Engineer: The target is a DUF4440 domain-containing protein from Flavobacteriaceae: MVSFTTLSFGQVSNETDKKLIKNLVIESFDEIWSKLSSKNIDKYYTKDFLLLENGEVWTNDSIAKYLNKAVLEKPNPTRINTIEIIEIKVANKTAWVAYHNYATFSIDTKIVYKAHWLESATAILTDKGWKLEMLHSTPIKNE

The starting antibody Fv is: VH: QVQLVQSGAEVKKPGASVKVSCKASGYGLGHDFIHWVRQAPGQGLEWMGYIEIQFQEAKYNEKFKGKATMTSDTSASTAYMELSSLRSDDTAVYYCARQLRYGIVLRYWGQGTTVTVSS VL: DIVMTQSPSTLSASVGDRVTITCKASQSVDIFRAWYQQKPGKAPKLLISDDTNLHSGVPSRFSGSGSGTEFTLTISSLQPDDFATYFCQQYYPEPLTFGQGTKLEIK

Computed backbone of the complex, before any changes:
Amino acid sequence: MVSFTTLSFGQVSNETDKKLIKNLVIESFDEIWSKLSSKNIDKYYTKDFLLLENGEVWTNDSIAKYLNKAVLEKPNPTRINTIEIIEIKVANKTAWVAYHNYATFSIDTKIVYKAHWLESATAILTDKGWKLEMLHSTPIKNE
Amino acid sequence: QVQLVQSGAEVKKPGASVKVSCKASGYGLGHDFIHWVRQAPGQGLEWMGYIEIQFQEAKYNEKFKGKATMTSDTSASTAYMELSSLRSDDTAVYYCARQLRYGIVLRYWGQGTTVTVSS
Amino acid sequence: DIVMTQSPSTLSASVGDRVTITCKASQSVDIFRAWYQQKPGKAPKLLISDDTNLHSGVPSRFSGSGSGTEFTLTISSLQPDDFATYFCQQYYPEPLTFGQGTKLEIK
Repeated sequence: MVSFTTLSFGQVSNETDKKLIKNLVIESFDEIWSKLSSKNIDKYYTKDFLLLENGEVWTNDSIAKYLNKAVLEKPNPTRINTIEIIEIKVANKTAWVAYHNYATFSIDTKIVYKAHWLESATAILTDKGWKLEMLHSTPIKNE
Repeated sequence: QVQLVQSGAEVKKPGASVKVSCKASGYGLGHDFIHWVRQAPGQGLEWMGYIEIQFQEAKYNEKFKGKATMTSDTSASTAYMELSSLRSDDTAVYYCARQLRYGIVLRYWGQGTTVTVSS
Repeated sequence: DIVMTQSPSTLSASVGDRVTITCKASQSVDIFRAWYQQKPGKAPKLLISDDTNLHSGVPSRFSGSGSGTEFTLTISSLQPDDFATYFCQQYYPEPLTFGQGTKLEIK
């Protein structure tokens, strides 16, 4: 054979979509959960988005209500996320992604809490770009 | 509006146990910590520990290890604290207080549950 | 455990007075400190965290200041609603500890 590292048009498009999915996950946590802001929910989540966490089902409305209360808490810890991709699969206009989600919460540079979740999400390509439609989170005990 | 409603007052004999409930309204518990604080008659506030809801795991002030057991039922939006082997010096008001995961202070408090232990 | 010691234990004052309650920590609590108000038969109410974070619904006459080892709650012009017991707290590290309380009474 000639080249085993040559990418075709289809593989370049698939790798571009995987990068968009990775960035969607990263940006959604930064813009929604780190900022404690409901303003950008519909940029990253579909209208019928579901968050499945801790035996509960959360909708965009219940997420917004929680964030609107949380942002009023003082002090507000600074949340920094680190997303470690396990796998991304893209098929036509749908995708799923599995990843580790690590977060640190700091007040005045002192880390006061660390969190780790094992998560999976599904995404769809809309007229406005890729959005998450469902996220399932399993907490992982620290230490 | 986040609101915590605790179960009613209890009168118990020494050696019994009591389970106090703390129900959250407004939205669920899944992202939060529920702390328990006691106040003996005429005394100050004493932190007993908390339950971290997402892990269903409690962390106790060493003074209350073996005395208190903290649990939760996320589907009922309710946290519980059980006190075992009650003694007269367990007589106190017991408060639950909610720490949002993205906050760190105890802003939301239940109304308190009076537990009286007398023979 | 970090011991929080308040002074005075009881403070008598009149409406309009400026009052100051002091909390001393056995070791530095950095900025991780708060003040609570408690009225008889009621749960504590959070007033201030980190000296400067005045919580929603708390009048601007309440203020905090100080250092990680010695900090104060000040009420600039006492109102009838302010007669209560006040507690300082450190909220990091664990175990969380409270001061013994200062009862603010009408003179």

Analyst: Every structure and outcome here reflects how a prediction model sees the interface, not a laboratory measurement.

Engineer: Numbering each chain sequentially, with H: for heavy, L: for light and no prefix for the target, what does L:tyrosine 92 to phenylalanine do?

Analyst: It is predicted to be neutral, so the starting design remains the parent. Either ring at this CDR-L3 position rests against Lys110 and Val112, which suggests the hydroxyl adds little.

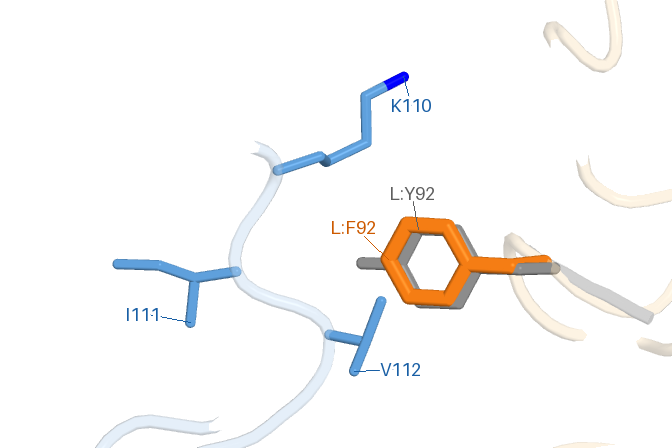
L:tyrosine 92 to phenylalanine beside Lys110, Ile111 and Val112, with the old side chain gray, the new orange and the target blue. Here and below, any dashes link polar atoms that lie close in one sampled model; only those that persist from model to model count as bonds in the text.

Engineer: What about H:phenylalanine 33 to tryptophan, H:glycine 103 to tyrosine and H:arginine 107 to leucine together?

Analyst: They are predicted to be severely damaging and are dropped. In the parent, H:Phe33 meets Tyr113, H:Gly103 grazes the loop around Pro75, and H:Arg107 forms a salt bridge with Glu73. The variant cannot be placed reliably, so added bulk and lost charge are only possible causes.

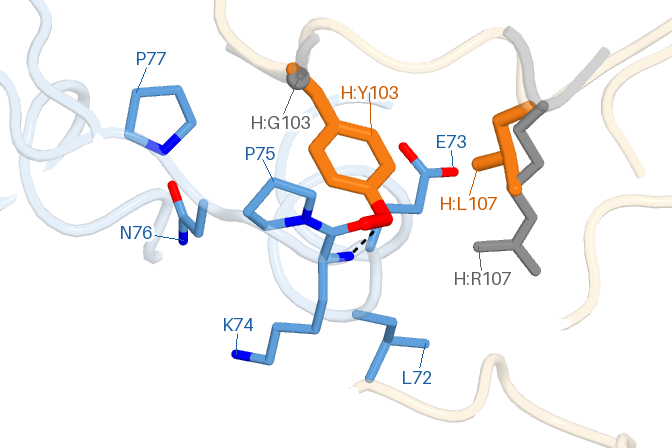
H:glycine 103 to tyrosine and H:arginine 107 to leucine, along Leu72 through Pro77.

Engineer: And H:glutamate 52 to proline, H:leucine 100 to proline and L:phenylalanine 32 to leucine?

Analyst: That combination greatly outperforms the parent in silico and replaces it. Yet each site loses contact: H:Pro52 gives up a hydrogen bond to Tyr113, H:Pro100 leaves Ala70 and only brushes Glu73, and L:Leu32 keeps Ile107 and Lys110 but not Val112. Elsewhere, H:Phe55 gains Tyr113 and H:Gln54 hydrogen-bonds to Asn54, while CDR-H1 loses backbone bonds. The prolines may stiffen their loops in useful shapes, but no single substitution can be credited.

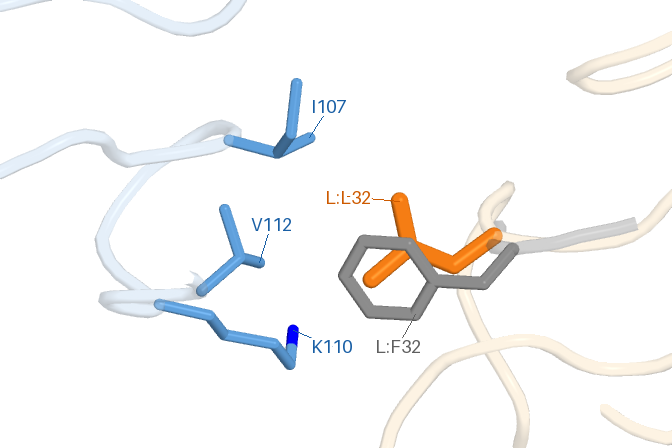
L:phenylalanine 32 to leucine, with Ile107, Lys110 and Val112.

Engineer: How does H:arginine 101 to glutamine fare?

Analyst: It is predicted to be tolerated, without displacing the parent. This CDR-H3 arginine only skims Pro77 and Phe105, whereas glutamine settles against Phe105. The positive charge appears dispensable.

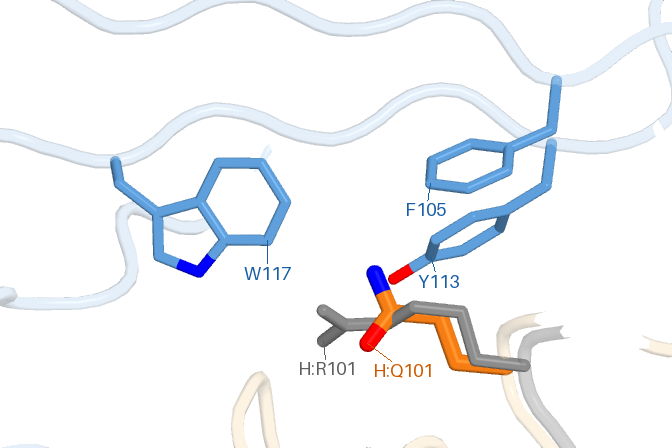
H:arginine 101 to glutamine, with Phe105, Tyr113 and Trp117.

Engineer: What comes of H:tyrosine 27 to isoleucine, H:glycine 30 to serine and H:phenylalanine 55 to leucine?

Analyst: The trio underperforms badly in silico and is discarded. In CDR-H1, H:Ile27 trades Tyr66 and Lys69 for Trp58 and Lys65, and H:Ser30 adds a hydrogen bond to Glu56. In CDR-H2, H:Leu55 holds Pro139 and Ile140 and reaches Lys141, but loses Tyr113, Ala115 and Trp117. Lost aromatic packing could be responsible, though this round cannot separate the substitutions.

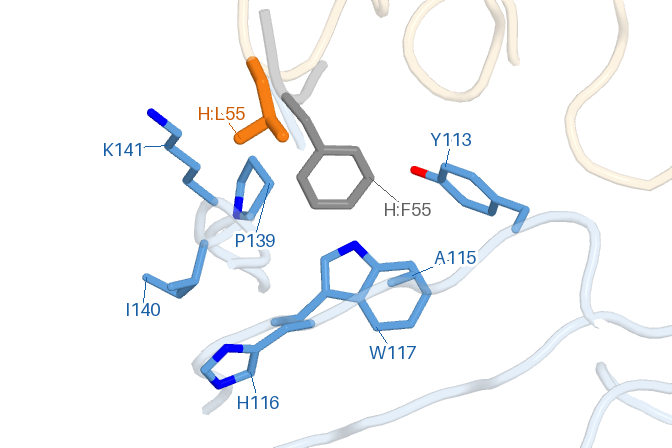
H:phenylalanine 55 to leucine, among Tyr113, Ala115, Trp117, Pro139 and Ile140.

Engineer: What about H:glutamate 57 to arginine?

Analyst: The charge reversal is predicted to be strongly deleterious, so glutamate stays. Its hydrogen bond from CDR-H2 to the Asn142 backbone gives way to one between arginine and the Glu143 backbone. A positive charge may sit poorly near Lys141, but the contacts alone don't explain so large a drop.

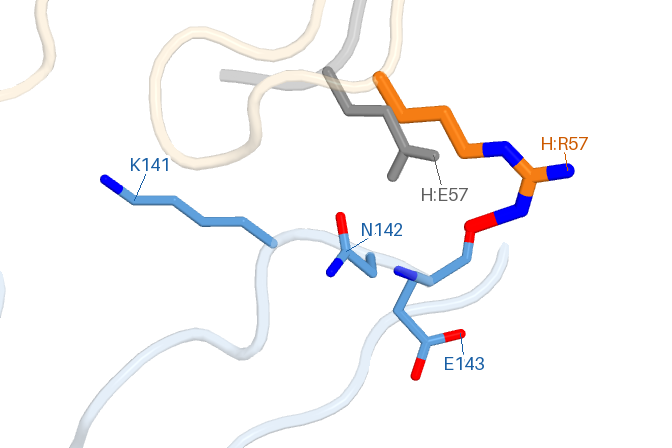
H:glutamate 57 to arginine, beside Lys141, Asn142 and Glu143.

Engineer: And H:arginine 101 to valine?

Analyst: Valine underperforms in silico and is not kept. It lies against Phe105 as glutamine does, with the same shift of H:Tyr27 toward Val57 and Ser62, but here H:Arg107 also loses its packing against Glu73. Since uncharged glutamine is tolerated, branching near the backbone is a likelier problem than charge.

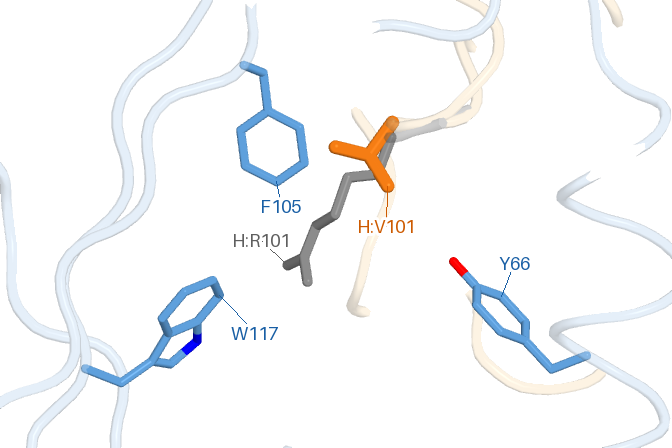
H:arginine 101 to valine, with Tyr66, Phe105 and Trp117.

Engineer: How about H:arginine 107 to lysine, L:arginine 33 to leucine and L:aspartate 51 to alanine?

Analyst: This set is predicted to be damaging, and the parent stands. H:Lys107 forms a salt bridge with Glu73 but lacks arginine's hydrogen bond to the Lys74 backbone. Neither light-chain position contacts the target consistently, before or after, so any effect from them is probably indirect.

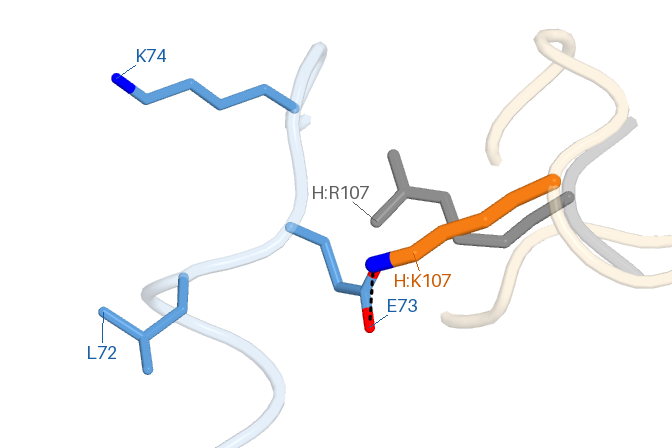
H:arginine 107 to lysine, near Leu72, Glu73 and Lys74.

Engineer: What does H:phenylalanine 55 to leucine do alone?

Analyst: It underperforms sharply in silico and is rejected. Phenylalanine spans Tyr113, Ala115, Trp117, Pro139 and Ile140, while the leucine variant yields no trustworthy arrangement. This largely nonpolar patch seems to need a broad, flat ring.

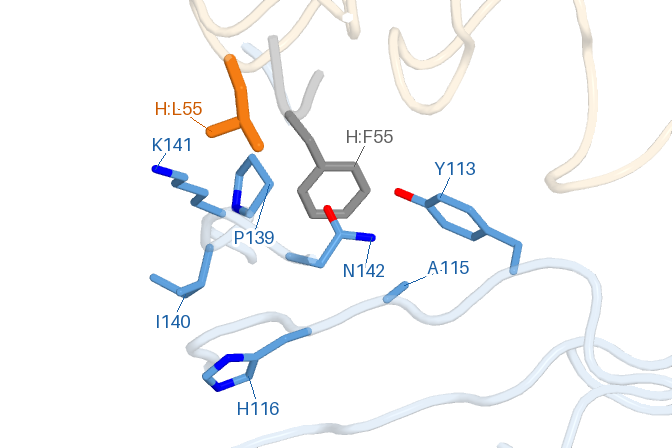
H:phenylalanine 55 to leucine, with Tyr113, Ala115, Pro139 and Ile140.

Engineer: And H:isoleucine 53 to proline, H:valine 105 to leucine and H:arginine 107 to lysine?

Analyst: Together they are predicted to be highly deleterious, and none is retained. H:Pro53, like isoleucine, has no lasting target contact, and H:Leu105 meets Pro75 as valine does. H:Lys107 lets go of Glu73 and Lys74, and hydrogen bonds from H:His31 to Glu53 and H:Gln54 to Asn54 disappear. New salt bridges elsewhere apparently fail to compensate, but the blame cannot be apportioned.

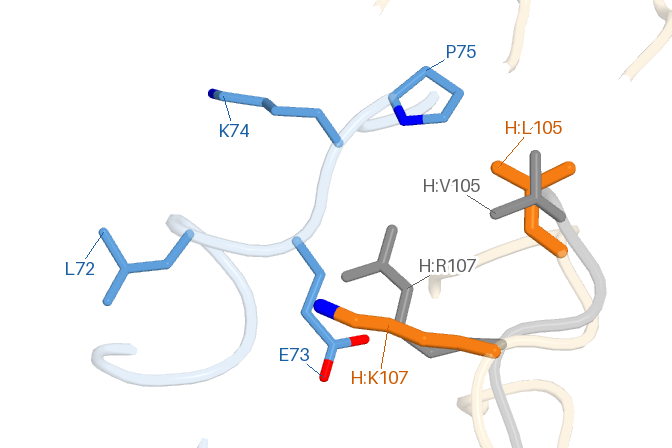
H:arginine 107 to lysine and H:valine 105 to leucine, along Leu72 through Pro75.

Engineer: What happens with L:aspartate 50 to phenylalanine?

Analyst: In silico it underperforms by a wide margin, so aspartate remains. The CDR-L2 ring keeps Pro75 and adds Ile107, but H:Gln54 and H:Glu57 lose their hydrogen bonds to Asn54 and Asn142. Extra bulk here may shift the antibody at the heavy chain's expense.

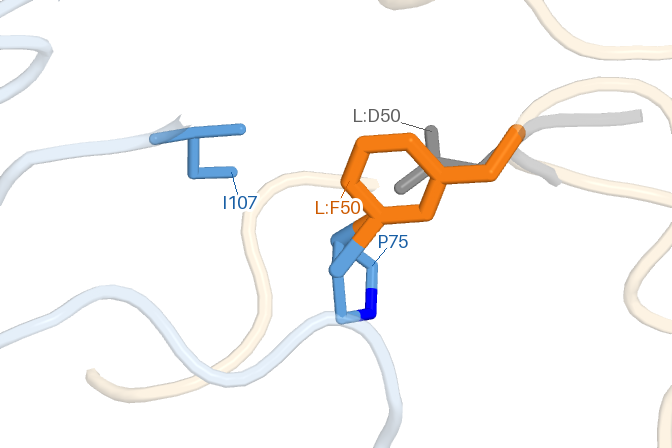
L:aspartate 50 to phenylalanine, with Pro75 and Ile107.

Engineer: How does H:phenylalanine 55 to valine fare?

Analyst: It is predicted to be very damaging and is set aside. As with leucine alone, no dependable complex emerges. Valine is smaller still and presumably cannot bridge from Tyr113 and Trp117 to Pro139, so hydrophobicity by itself seems insufficient.

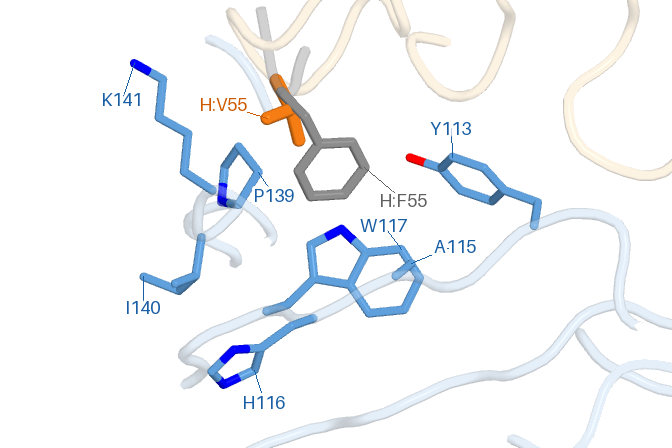
H:phenylalanine 55 to valine, among Tyr113, Ala115, Trp117, Pro139 and Ile140.

Engineer: And H:glycine 103 to threonine?

Analyst: Threonine is predicted to be advantageous, and this design becomes the parent. Where glycine merely brushes Pro77, threonine hydrogen-bonds to the Pro75 backbone, plausibly fastening CDR-H3 to that target loop. H:Tyr27 also moves from Tyr66 and Lys69 to Glu56, Val57 and Ser62, but similar moves accompany both substitutions at H:Arg101 without benefit.

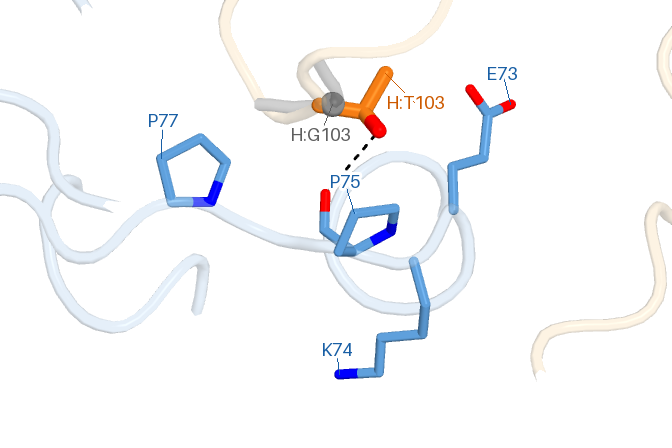
H:glycine 103 to threonine, beside Glu73, Lys74, Pro75 and Pro77.

Engineer: What about H:phenylalanine 33 to serine?

Analyst: Against the new parent it underperforms heavily in silico, so phenylalanine is kept. The CDR-H1 ring leans on Tyr113, while serine makes no consistent contact. A new hydrogen bond from H:Gln54 to Glu53 seems a poor replacement for that aromatic packing.

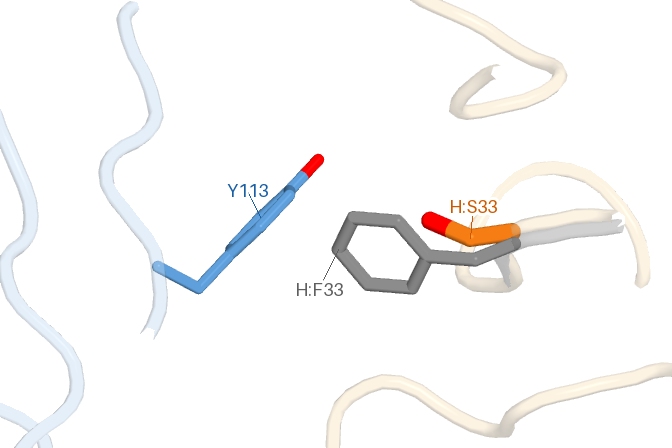
H:phenylalanine 33 to serine, with Tyr113.

Engineer: What follows from H:glutamine 54 to glutamate, H:tyrosine 102 to phenylalanine and L:isoleucine 31 to lysine?

Analyst: The round is predicted to be neutral, leaving the parent in place. H:Glu54 preserves the hydrogen bonds to Asn54 and Trp117. H:Phe102 loses the hydrogen bond to Glu73 but still nestles against Leu36, Tyr66, Ala70 and Glu73, with its backbone bonded to Asn76. L:Lys31, like isoleucine, has no stable contact. The ring of H:Tyr102 probably matters more than its hydroxyl, although the substitutions could offset one another.

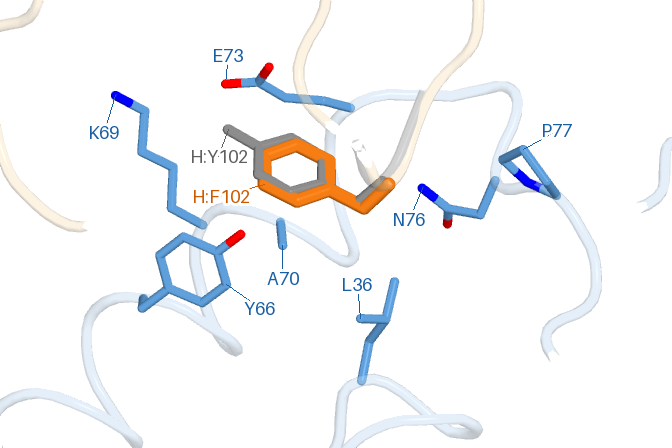
H:tyrosine 102 to phenylalanine, with Leu36, Tyr66, Ala70, Glu73 and Asn76.

Engineer: And H:tyrosine 102 to lysine?

Analyst: That substitution is predicted to be severely deleterious and is not adopted. Lysine abandons the site formed by Leu36, Tyr66, Ala70 and Glu73, loses the Asn76 bond, and lies against Phe105 and Tyr113 instead. A flexible, charged chain is probably a poor match for the mostly nonpolar surface the ring covers.

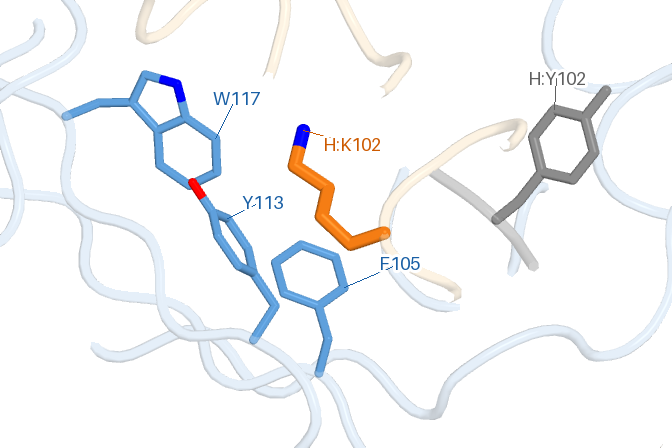
H:tyrosine 102 to lysine near Phe105, Tyr113 and Trp117, with the old binder overlaid on the new pose.

Engineer: Which design is best overall?

Analyst: The one carrying H:Pro52, H:Pro100, H:Thr103 and L:Leu32, which far outperforms the start in silico and has a confidently predicted interface: VH: QVQLVQSGAEVKKPGASVKVSCKASGYGLGHDFIHWVRQAPGQGLEWMGYIPIQFQEAKYNEKFKGKATMTSDTSASTAYMELSSLRSDDTAVYYCARQPRYTIVLRYWGQGTTVTVSS VL: DIVMTQSPSTLSASVGDRVTITCKASQSVDILRAWYQQKPGKAPKLLISDDTNLHSGVPSRFSGSGSGTEFTLTISSLQPDDFATYFCQQYYPEPLTFGQGTKLEIK

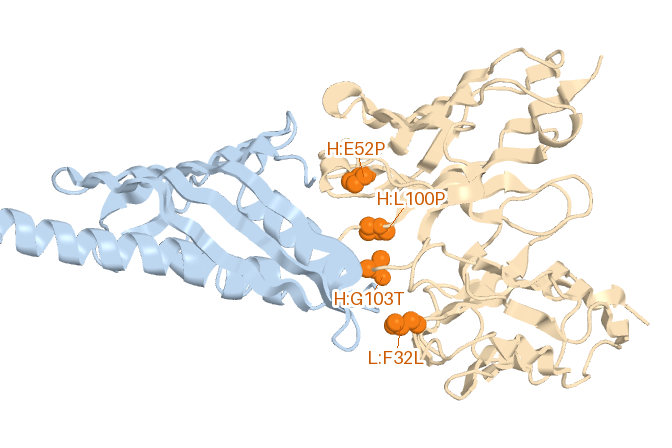
The final complex, with the target pale blue, the binder pale orange and side chains that differ from the start as orange spheres.

Engineer: What does this target want from a binder?

Analyst: The predictions favor aromatic anchors: H:Phe55 across Tyr113, Ala115, Trp117, Pro139 and Ile140, H:Phe33 against Tyr113, and tyrosine or phenylalanine at H:102 against Leu36, Tyr66 and Ala70. Around them, they favor a small hydrogen-bonding side chain at H:103 for the Pro75 backbone, and glutamine or glutamate at H:54 for Asn54 and Trp117. H:Pro52, H:Pro100 and L:Leu32 are supported as a group. H:Arg107 looks worth keeping beside Glu73, though its replacements all come with other substitutions.

They disfavor removing the anchor rings, or placing arginine at H:57, valine at H:101 or phenylalanine at L:50, even where the new side chain adds a contact.